Antibody Fv variants modelled against mRNA interferase

The target was an mRNA interferase with this sequence: MVKEITRGDIFFADLSPVTGSEQGGVRPVLIIQNDAGNTFAPTTIIAAITAKKTKKALPTHVAIKKEDAGVGSDSVILCEQVRTIDKVRLREKTGHLSPDIMKKVNLAIKKSLSI

The starting binder was this antibody Fv: VH: EVQLVESGGGLVQPGGSLRLSCAASGFNFQFFRMNWVRQAPGKGLEWVGEIKSKNDGGTTHYAESVKGRFTISRDDSKNSLYLQMNSLKTEDTAVYYCARYRGILTENDRFVPALDPWGQGTTVTVSS VL: DIVMTQTPLSLSVTPGQPASISCKSSQSLLHSDGITYFNWVLQKPGQSPQRLIYEDSSRASGVPDRFSGSGSGTDFTLKISRVEAEDVGVYYCMQSLSLITFGQGTKLEIK

Backbone model:
């Protein structure tokens, strides 16, 4: 079965197993891969989302409200925690980010990758 | 706003049939496993059955008490969940709720599954 | 089928006093994915059920901090540190590891 995946979608995904400081477990992820890739590849590219608070926001972090992502808590998109995953790891879709939030995500990704 | 609204309840004789509907709004219905739960008068909650999302195979499961008599279906284009009840018995008398099974990210950064939300329910009375 | 057993089935509590409800599952609800597939659900008089505590300890949004959950694999406890009039209703434990089953419910009343 082919999942319909669009850049800006929020899914829960199983990111286990992981090593060290990698973000693991079942958690929300933001789809950041372009839609041609989302249509034709068996994989997609994600940024991890966390409800954990940090002492200091990084330029690679994008804050979102629980209603923006449909995940249950105010959260942060970790644009430095980019990962390719197989689509089979995706569970339910819970939301889709607005264009305004995606502009902030685009800037954070550029910062994370020095582009 | 996330909502589930049941309809189609009523009075029916034993051996009869009834079809319940659950209209969903405020979320991407097609991605969620959906459930029917019932509550007989003065009794506790009893799970009736589930239907998985199309992405998760679209399969159904039923409690033994209704297997072979009840059929759960969904129409993702109409954001609707259905319960077809056949060969009704007096013990099927209950308030019927639909409920979404979803994952939630807690404030402690943990994934937890739950039934959320629940509808307001629709009453089915099976009586001679 | 996983059987969920609640005790007590009924509580009558003076306002301001604590309450405690136990639930035992016939098998561990901890899955290999690290998730415990357990919830507490509240049904207030005349209302539909609503989520209360996720897993064994995390409160749903809007649930007061006087509610707390604890437990391990098979044994779960819901505590209310100071019962208020708004807390009346029937409390159910629920498992979702294998299909869904509910406990019998515990009716909480105010003396």
């Amino acid at each position: 079965m082919v999942k319909e995946i669009t850049r800006g979608d929020i899914f829960f995904a199983d990111l286990s197993p992981v090593t060290g400081s990698e973000q693991g477990g079942v958690r929300p992820v933001l789809i950041i891969q372009n839609d041609a890739g989302n249509t034709f590849a068996p994989t997609t590219i994600i940024a991890a989302i966390t409800a954990k608070k940090t002492k200091k926001a990084l330029p690679t972090h994008v804050a979102i409200k629980k209603e923006d992502a449909g995940v249950g808590s105010d959260s942060v998109i970790l644009c430095e925690q980019v990962r390719t995953i197989d689509k089979v790891r995706l569970r339910e879709k819970t939301g889709h980010l607005s264009p305004d939030i995606m502009k902030k995500v685009n800037l954070a990704i550029k910062k994370s990758l020095s582009i | 706003e996330v909502q589930l609204v049941e309809s189609g309840g009523g009075l029916v004789q034993p051996g009869g049939s009834l079809r319940l509907s659950c209209a969903a709004s405020g979320f991407n219905f097609q991605f969620f496993r959906m459930n029917w739960v019932r509550q007989a008068p003065g009794k506790g909650l009893e799970w009736v059955g589930e239907i998985k999302s199309k992405n998760d195979g679209g399969t159904t499961h039923y409690a033994e008490s209704v297997k072979g008599r009840f059929t759960i279906s969904r129409d993702d284009s109409k954001n609707s969940l259905y319960l077809q009840m056949n060969s009704l018995k007096t013990e099927d008398t209950a308030v019927y709720y639909c409920a979404r099974y979803r994952g939630i990210l807690t404030e402690n950064d943990r994934f937890v599954p739950a039934l959320d939300p629940w509808g307001q329910g629709t009453t089915v009375t099976v009586s001679s | 089928d996983i059987v969920m057993t609640q005790t007590p089935l009924s509580l009558s509590v003076t306002p301001g006093q604590p309450a405690s409800i136990s639930c035992k599952s016939s098998q561990s609800l901890l899955h290999s994915d690290g998730i415990t597939y357990f919830n507490w659900v509240l049904q207030k008089p005349g209302q539909s059920p609503q989520r209360l505590i996720y897993e064994d300890s995390s409160r749903a949004s809007g649930v007061p901090d006087r509610f707390s959950g604890s437990g391990s694999g098979t044994d779960f406890t819901l505590k209310i540190s100071r019962v208020e009039a708004e807390d009346v209703g029937v409390y159910y434990c629920m498992q979702s590891l294998s299909l869904i089953t509910f406990g019998q419910g515990t009716k909480l009343e105010i003396k």

The site lay mainly on strands and loops of the target. It combined a hydrophobic patch (Phe12, Val26, Pro28 and Val71) with a polar group of residues (Arg27, Thr50 and Lys52) and a largely charged stretch from Arg91 to Thr94. CDR-H3 covered the patch and the polar group, while CDR-H1 and CDR-L1 reached the charged stretch.

All structures and binding outcomes here were computed, not measured. Binder residues carry H: or L: for the heavy or light chain and are numbered sequentially along each chain; residues without a prefix are the target's. Each mutant was compared with its parent, the best design up to that point.

H:Phe111→Ile, in CDR-H3, had a negative predicted effect. The phenylalanine ring had rested against Phe12 and Val26. Isoleucine is also hydrophobic but is smaller and branched, so it may have filled that space less well in the starting loop. The mutant could not be placed reliably on the target, which left this explanation unchecked.

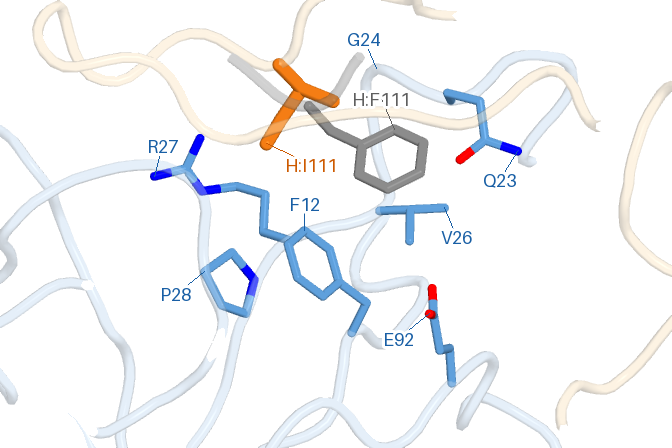
H:Phe111→Ile near Phe12, Val26 and Pro28, with the old side chain in gray, the new one in orange and target residues in blue. Dashes in these pictures mark polar contacts in a single prediction; some don't hold up in repeat predictions, and the text doesn't count them.

H:Asp109→Gly made the Fv far less likely to bind, by the model. This CDR-H3 aspartate had formed a salt bridge with Arg27, hydrogen-bonded to Thr50 and the backbone of Ala51, and lain against Thr50 and Lys52. No dependable structure emerged for the mutant, but glycine has no side chain to take over those roles and may also have loosened the loop.

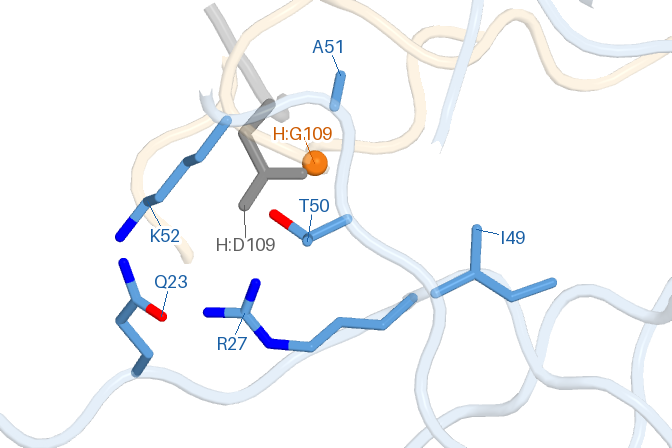
H:Asp109→Gly with Arg27, Thr50, Ala51 and Lys52.

For H:Arg102→Gln, also in CDR-H3, the predicted effect was positive. Both side chains hydrogen-bonded to the backbone of Gly70, so the visible gains came elsewhere: H:Arg100 formed a salt bridge with Glu67, H:Val2 settled against the same glutamate, and H:Asn55 met Lys93. Removing a positive charge while keeping a hydrogen-bond donor may have let the nearby H:Arg100 find a better position. This mutant became the parent.

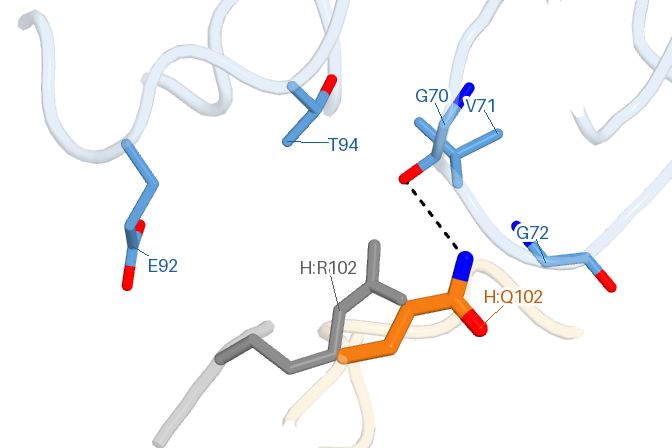
H:Arg102→Gln beside Gly70, Val71 and Gly72.

H:Phe31→Thr and H:Asp56→Gly together had a strongly negative predicted effect. In the parent, the CDR-H1 ring lay along Lys93, Thr94 and Gly95, and the CDR-H2 aspartate paired with Lys3. The smaller replacements would be expected to give up both packing surface and charge, but the modelled complex was uncertain and neither mutation could be blamed alone.

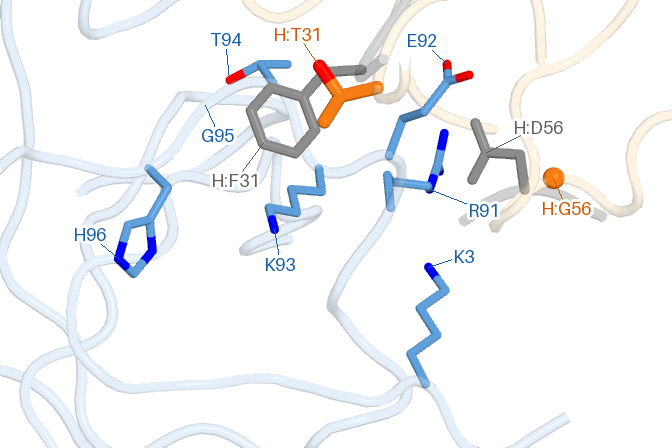
H:Phe31→Thr and H:Asp56→Gly with Lys3 and the stretch from Arg91 to His96.

With H:Arg100→Leu, the model found the Fv much less likely to bind. Leucine could not keep the salt bridge that this CDR-H3 arginine made with Glu67, on a target helix. Although the mutant gave no trustworthy arrangement to inspect, the result suggested that an acidic partner was poorly served by a hydrophobic side chain.

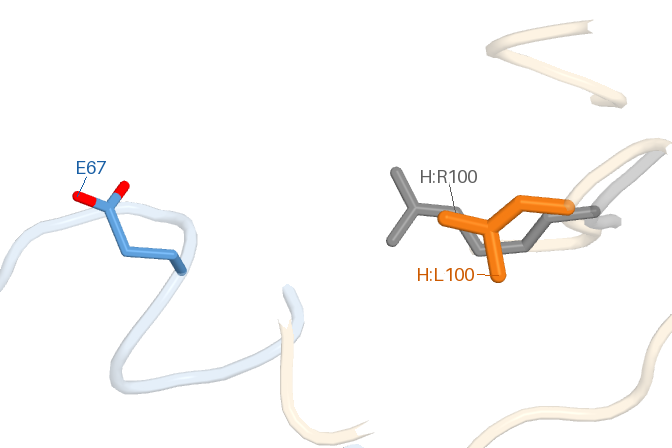
H:Arg100→Leu opposite Glu67.

The combination of H:Phe31→Tyr and L:Asp33→Asn was less likely to bind, by the model. Tyrosine kept the ring's contacts from Lys93 to Gly95. In CDR-L1, the neutral asparagine lost the salt bridge to Arg91 and lay against Val26, and the hydrogen bond from L:Tyr37 to Arg91 disappeared as well. Elsewhere, H:Leu105 lost its packing against Val71, and H:Asp56 left Lys3 and sat near the like-charged Glu92. A new salt bridge between H:Arg33 and Glu92 apparently did not compensate.

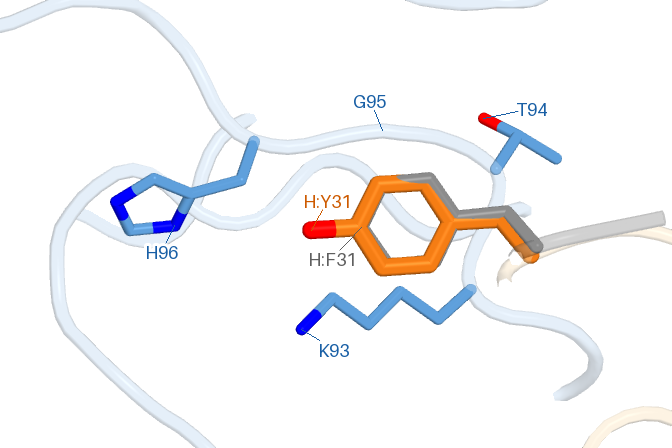
H:Phe31→Tyr along Lys93, Thr94, Gly95 and His96.

Pairing H:Asp56→Lys with L:Asp33→Ser gave a large negative predicted effect. The aspartates had formed salt bridges with Lys3 and Arg91, respectively; the first charge was now reversed and the second removed. Poorer charge matching was a plausible cause, though the model did not settle on a bound structure and the pair did not separate the contributions.

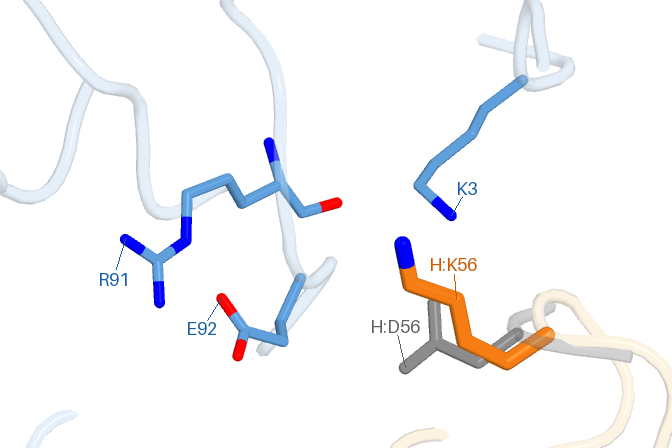
H:Asp56→Lys, overlaid on the parent's pose, with Lys3, Arg91 and Glu92.

H:Phe31→Tyr on its own was about neutral in the prediction and was not kept. Either ring covered Lys93, Thr94 and Gly95, and the added hydroxyl made no evident difference. This pointed to L:Asp33→Asn as the likely source of the loss when the two had been combined.

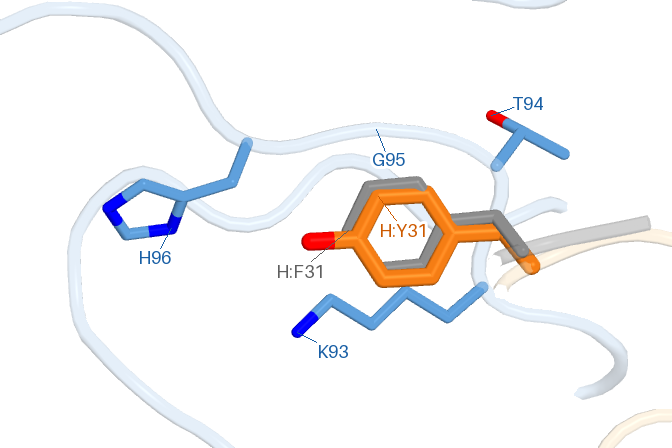
H:Phe31→Tyr beside the target segment from Lys93 to His96.

H:Phe31→Tyr together with H:Phe111→Ile made the Fv far more likely to bind, by the model, and this mutant became the parent. The contacts did not explain the gain. Tyrosine still lay along Lys93 to Gly95, and isoleucine met Phe12 and Val26 as phenylalanine had. Meanwhile H:Asn55 lost Lys93, and H:Asp56 traded its bridge to Lys3 for a place near Glu92.

Since tyrosine alone had changed little, isoleucine made the difference here, even though it had been unfavorable in the starting design. Its value seemed to depend on H:Gln102, H:Tyr31 or both, so its result in one background had been a poor guide to the next.

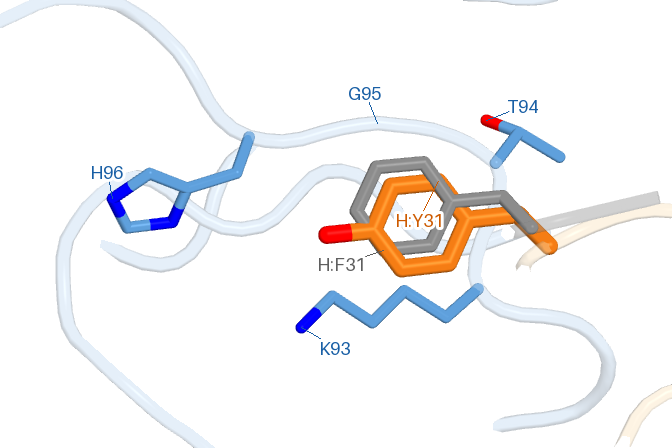
H:Phe31→Tyr in the double mutant, with Lys93, Thr94 and Gly95.

The predicted effect of L:Asp33→Asn alone was strongly negative. The aspartate had touched Val26 and formed a salt bridge with Arg91, whereas asparagine only grazed Ser16, Gly25 and Val26. The Fv shifted on the target: CDR-H3 gained backbone hydrogen bonds to Ser73 and packing against Ala51, but H:Tyr31 slipped off Thr94 and Gly95, and H:Val2 left Glu67. Because aspartate and asparagine are almost the same size, the missing charge was the probable cause.

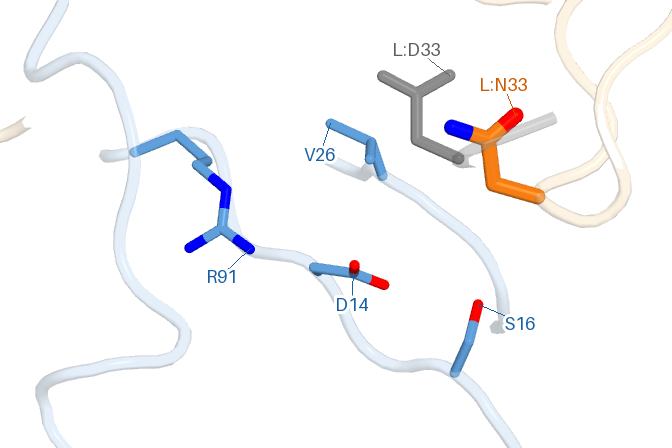
L:Asp33→Asn with Asp14, Ser16, Val26 and Arg91.

H:Asp109→Glu left the design less likely to bind, by the model. Glutamate kept the salt bridge with Arg27 and the contacts with Thr50, but lost the hydrogen bond to the Ala51 backbone and the packing against Lys52. Charge alone was evidently not enough, and the extra methylene probably spoiled the fit of the carboxylate.

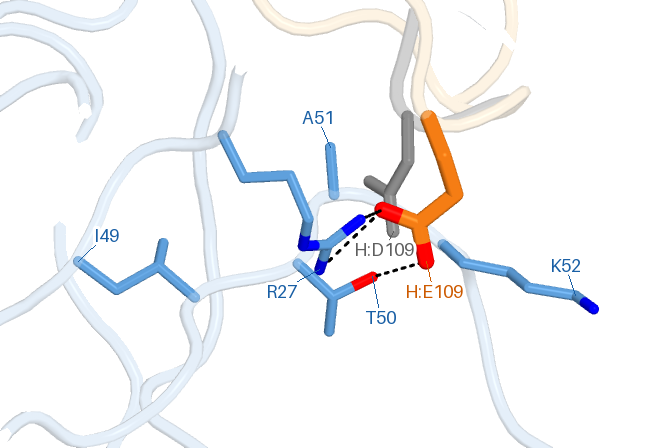
H:Asp109→Glu among Arg27, Thr50, Ala51 and Lys52.

H:Gly103→Leu had a positive predicted effect and was carried forward in a new parent. This CDR-H3 glycine had made only glancing contact with Phe12, Gly70 and Val71. Leucine packed against the Phe12 ring, presumably burying hydrophobic surface that glycine had left open. The close approach of H:Asp56 to Glu92 also disappeared, which may have helped.

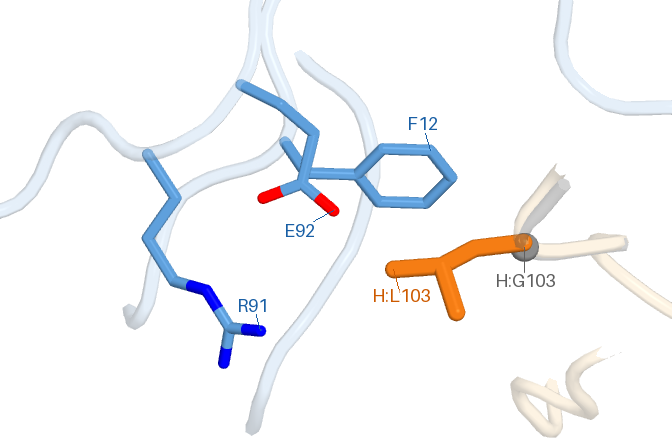
H:Gly103→Leu with Phe12, Arg91 and Glu92.

After H:Gln102→Phe, the Fv was about as likely to bind as before, by the model. Glutamine by then only brushed Gly70, Val71 and Gly72, while the ring lay firmly against them. However, H:Arg100 and H:Val2 both lost contact with Glu67, so gain and loss may have cancelled. The parent kept its glutamine.

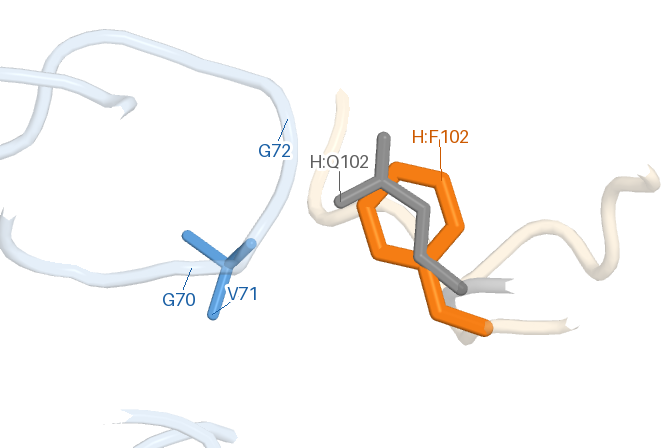
H:Gln102→Phe at the loop of Gly70, Val71 and Gly72.

H:Asp56→Lys alone had essentially no predicted effect and was not adopted. The aspartate was only just in reach of Glu92, and the lysine only just in reach of Arg91. This hinted that L:Asp33→Ser had driven the earlier loss in their pairing, although H:Asp56 had then still had a salt bridge to lose.

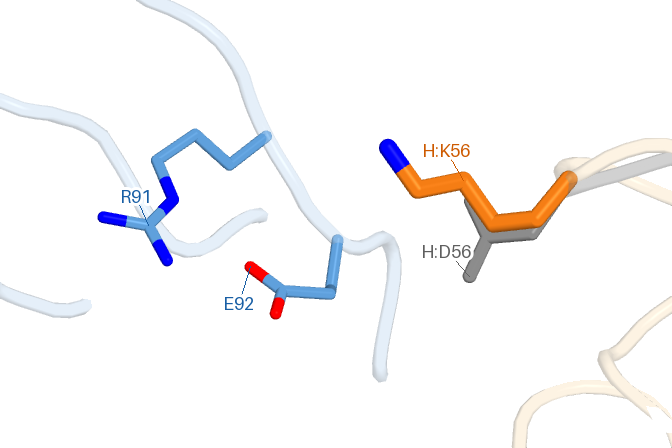
H:Asp56→Lys near Arg91 and Glu92.

The best design overall carried H:Phe31→Tyr, H:Arg102→Gln, H:Gly103→Leu and H:Phe111→Ile. By the model, it was far more likely to bind than the starting Fv, and its interface was predicted with confidence.

Its sequence was: VH: EVQLVESGGGLVQPGGSLRLSCAASGFNFQYFRMNWVRQAPGKGLEWVGEIKSKNDGGTTHYAESVKGRFTISRDDSKNSLYLQMNSLKTEDTAVYYCARYQLILTENDRIVPALDPWGQGTTVTVSS VL: DIVMTQTPLSLSVTPGQPASISCKSSQSLLHSDGITYFNWVLQKPGQSPQRLIYEDSSRASGVPDRFSGSGSGTDFTLKISRVEAEDVGVYYCMQSLSLITFGQGTKLEIK

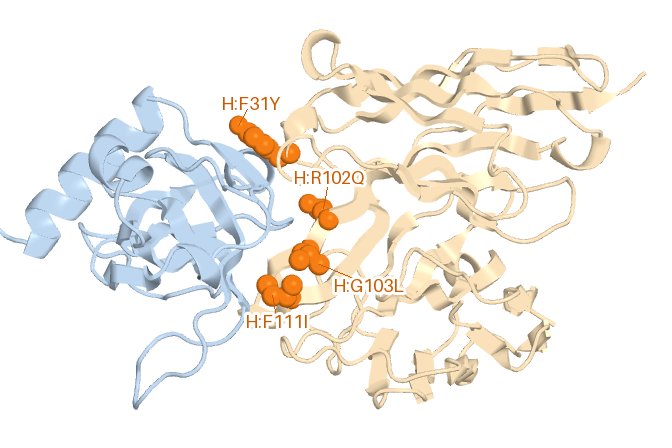
The whole final complex, with the target in pale blue, the binder in pale orange and the side chains that differ from the start as orange spheres.

Overall, the predictions favored a binder that met this target's charged residues with opposite charges and covered its hydrophobic patch. The clearest preferences were aspartate at H:109 for Arg27 and Thr50 to Lys52, aspartate at L:33 for Arg91, and arginine at H:100 for Glu67. Phe12 suited aliphatic side chains: leucine at H:103 and, alongside H:Tyr31 and H:Gln102, isoleucine at H:111. H:Leu105 and L:Ile35 covered the rest of the patch but were never varied. Either phenylalanine or tyrosine at H:31 covered Lys93 to Gly95, H:102 did well with an uncharged residue, and H:56 tolerated either charge once it had left Lys3.

The predictions argued against neutralizing L:Asp33, removing or lengthening the side chain of H:Asp109, putting leucine in place of H:Arg100, and shrinking H:31 and H:56 together. Even seemingly conservative swaps were costly at the key aspartates, where charge or reach appeared to matter closely.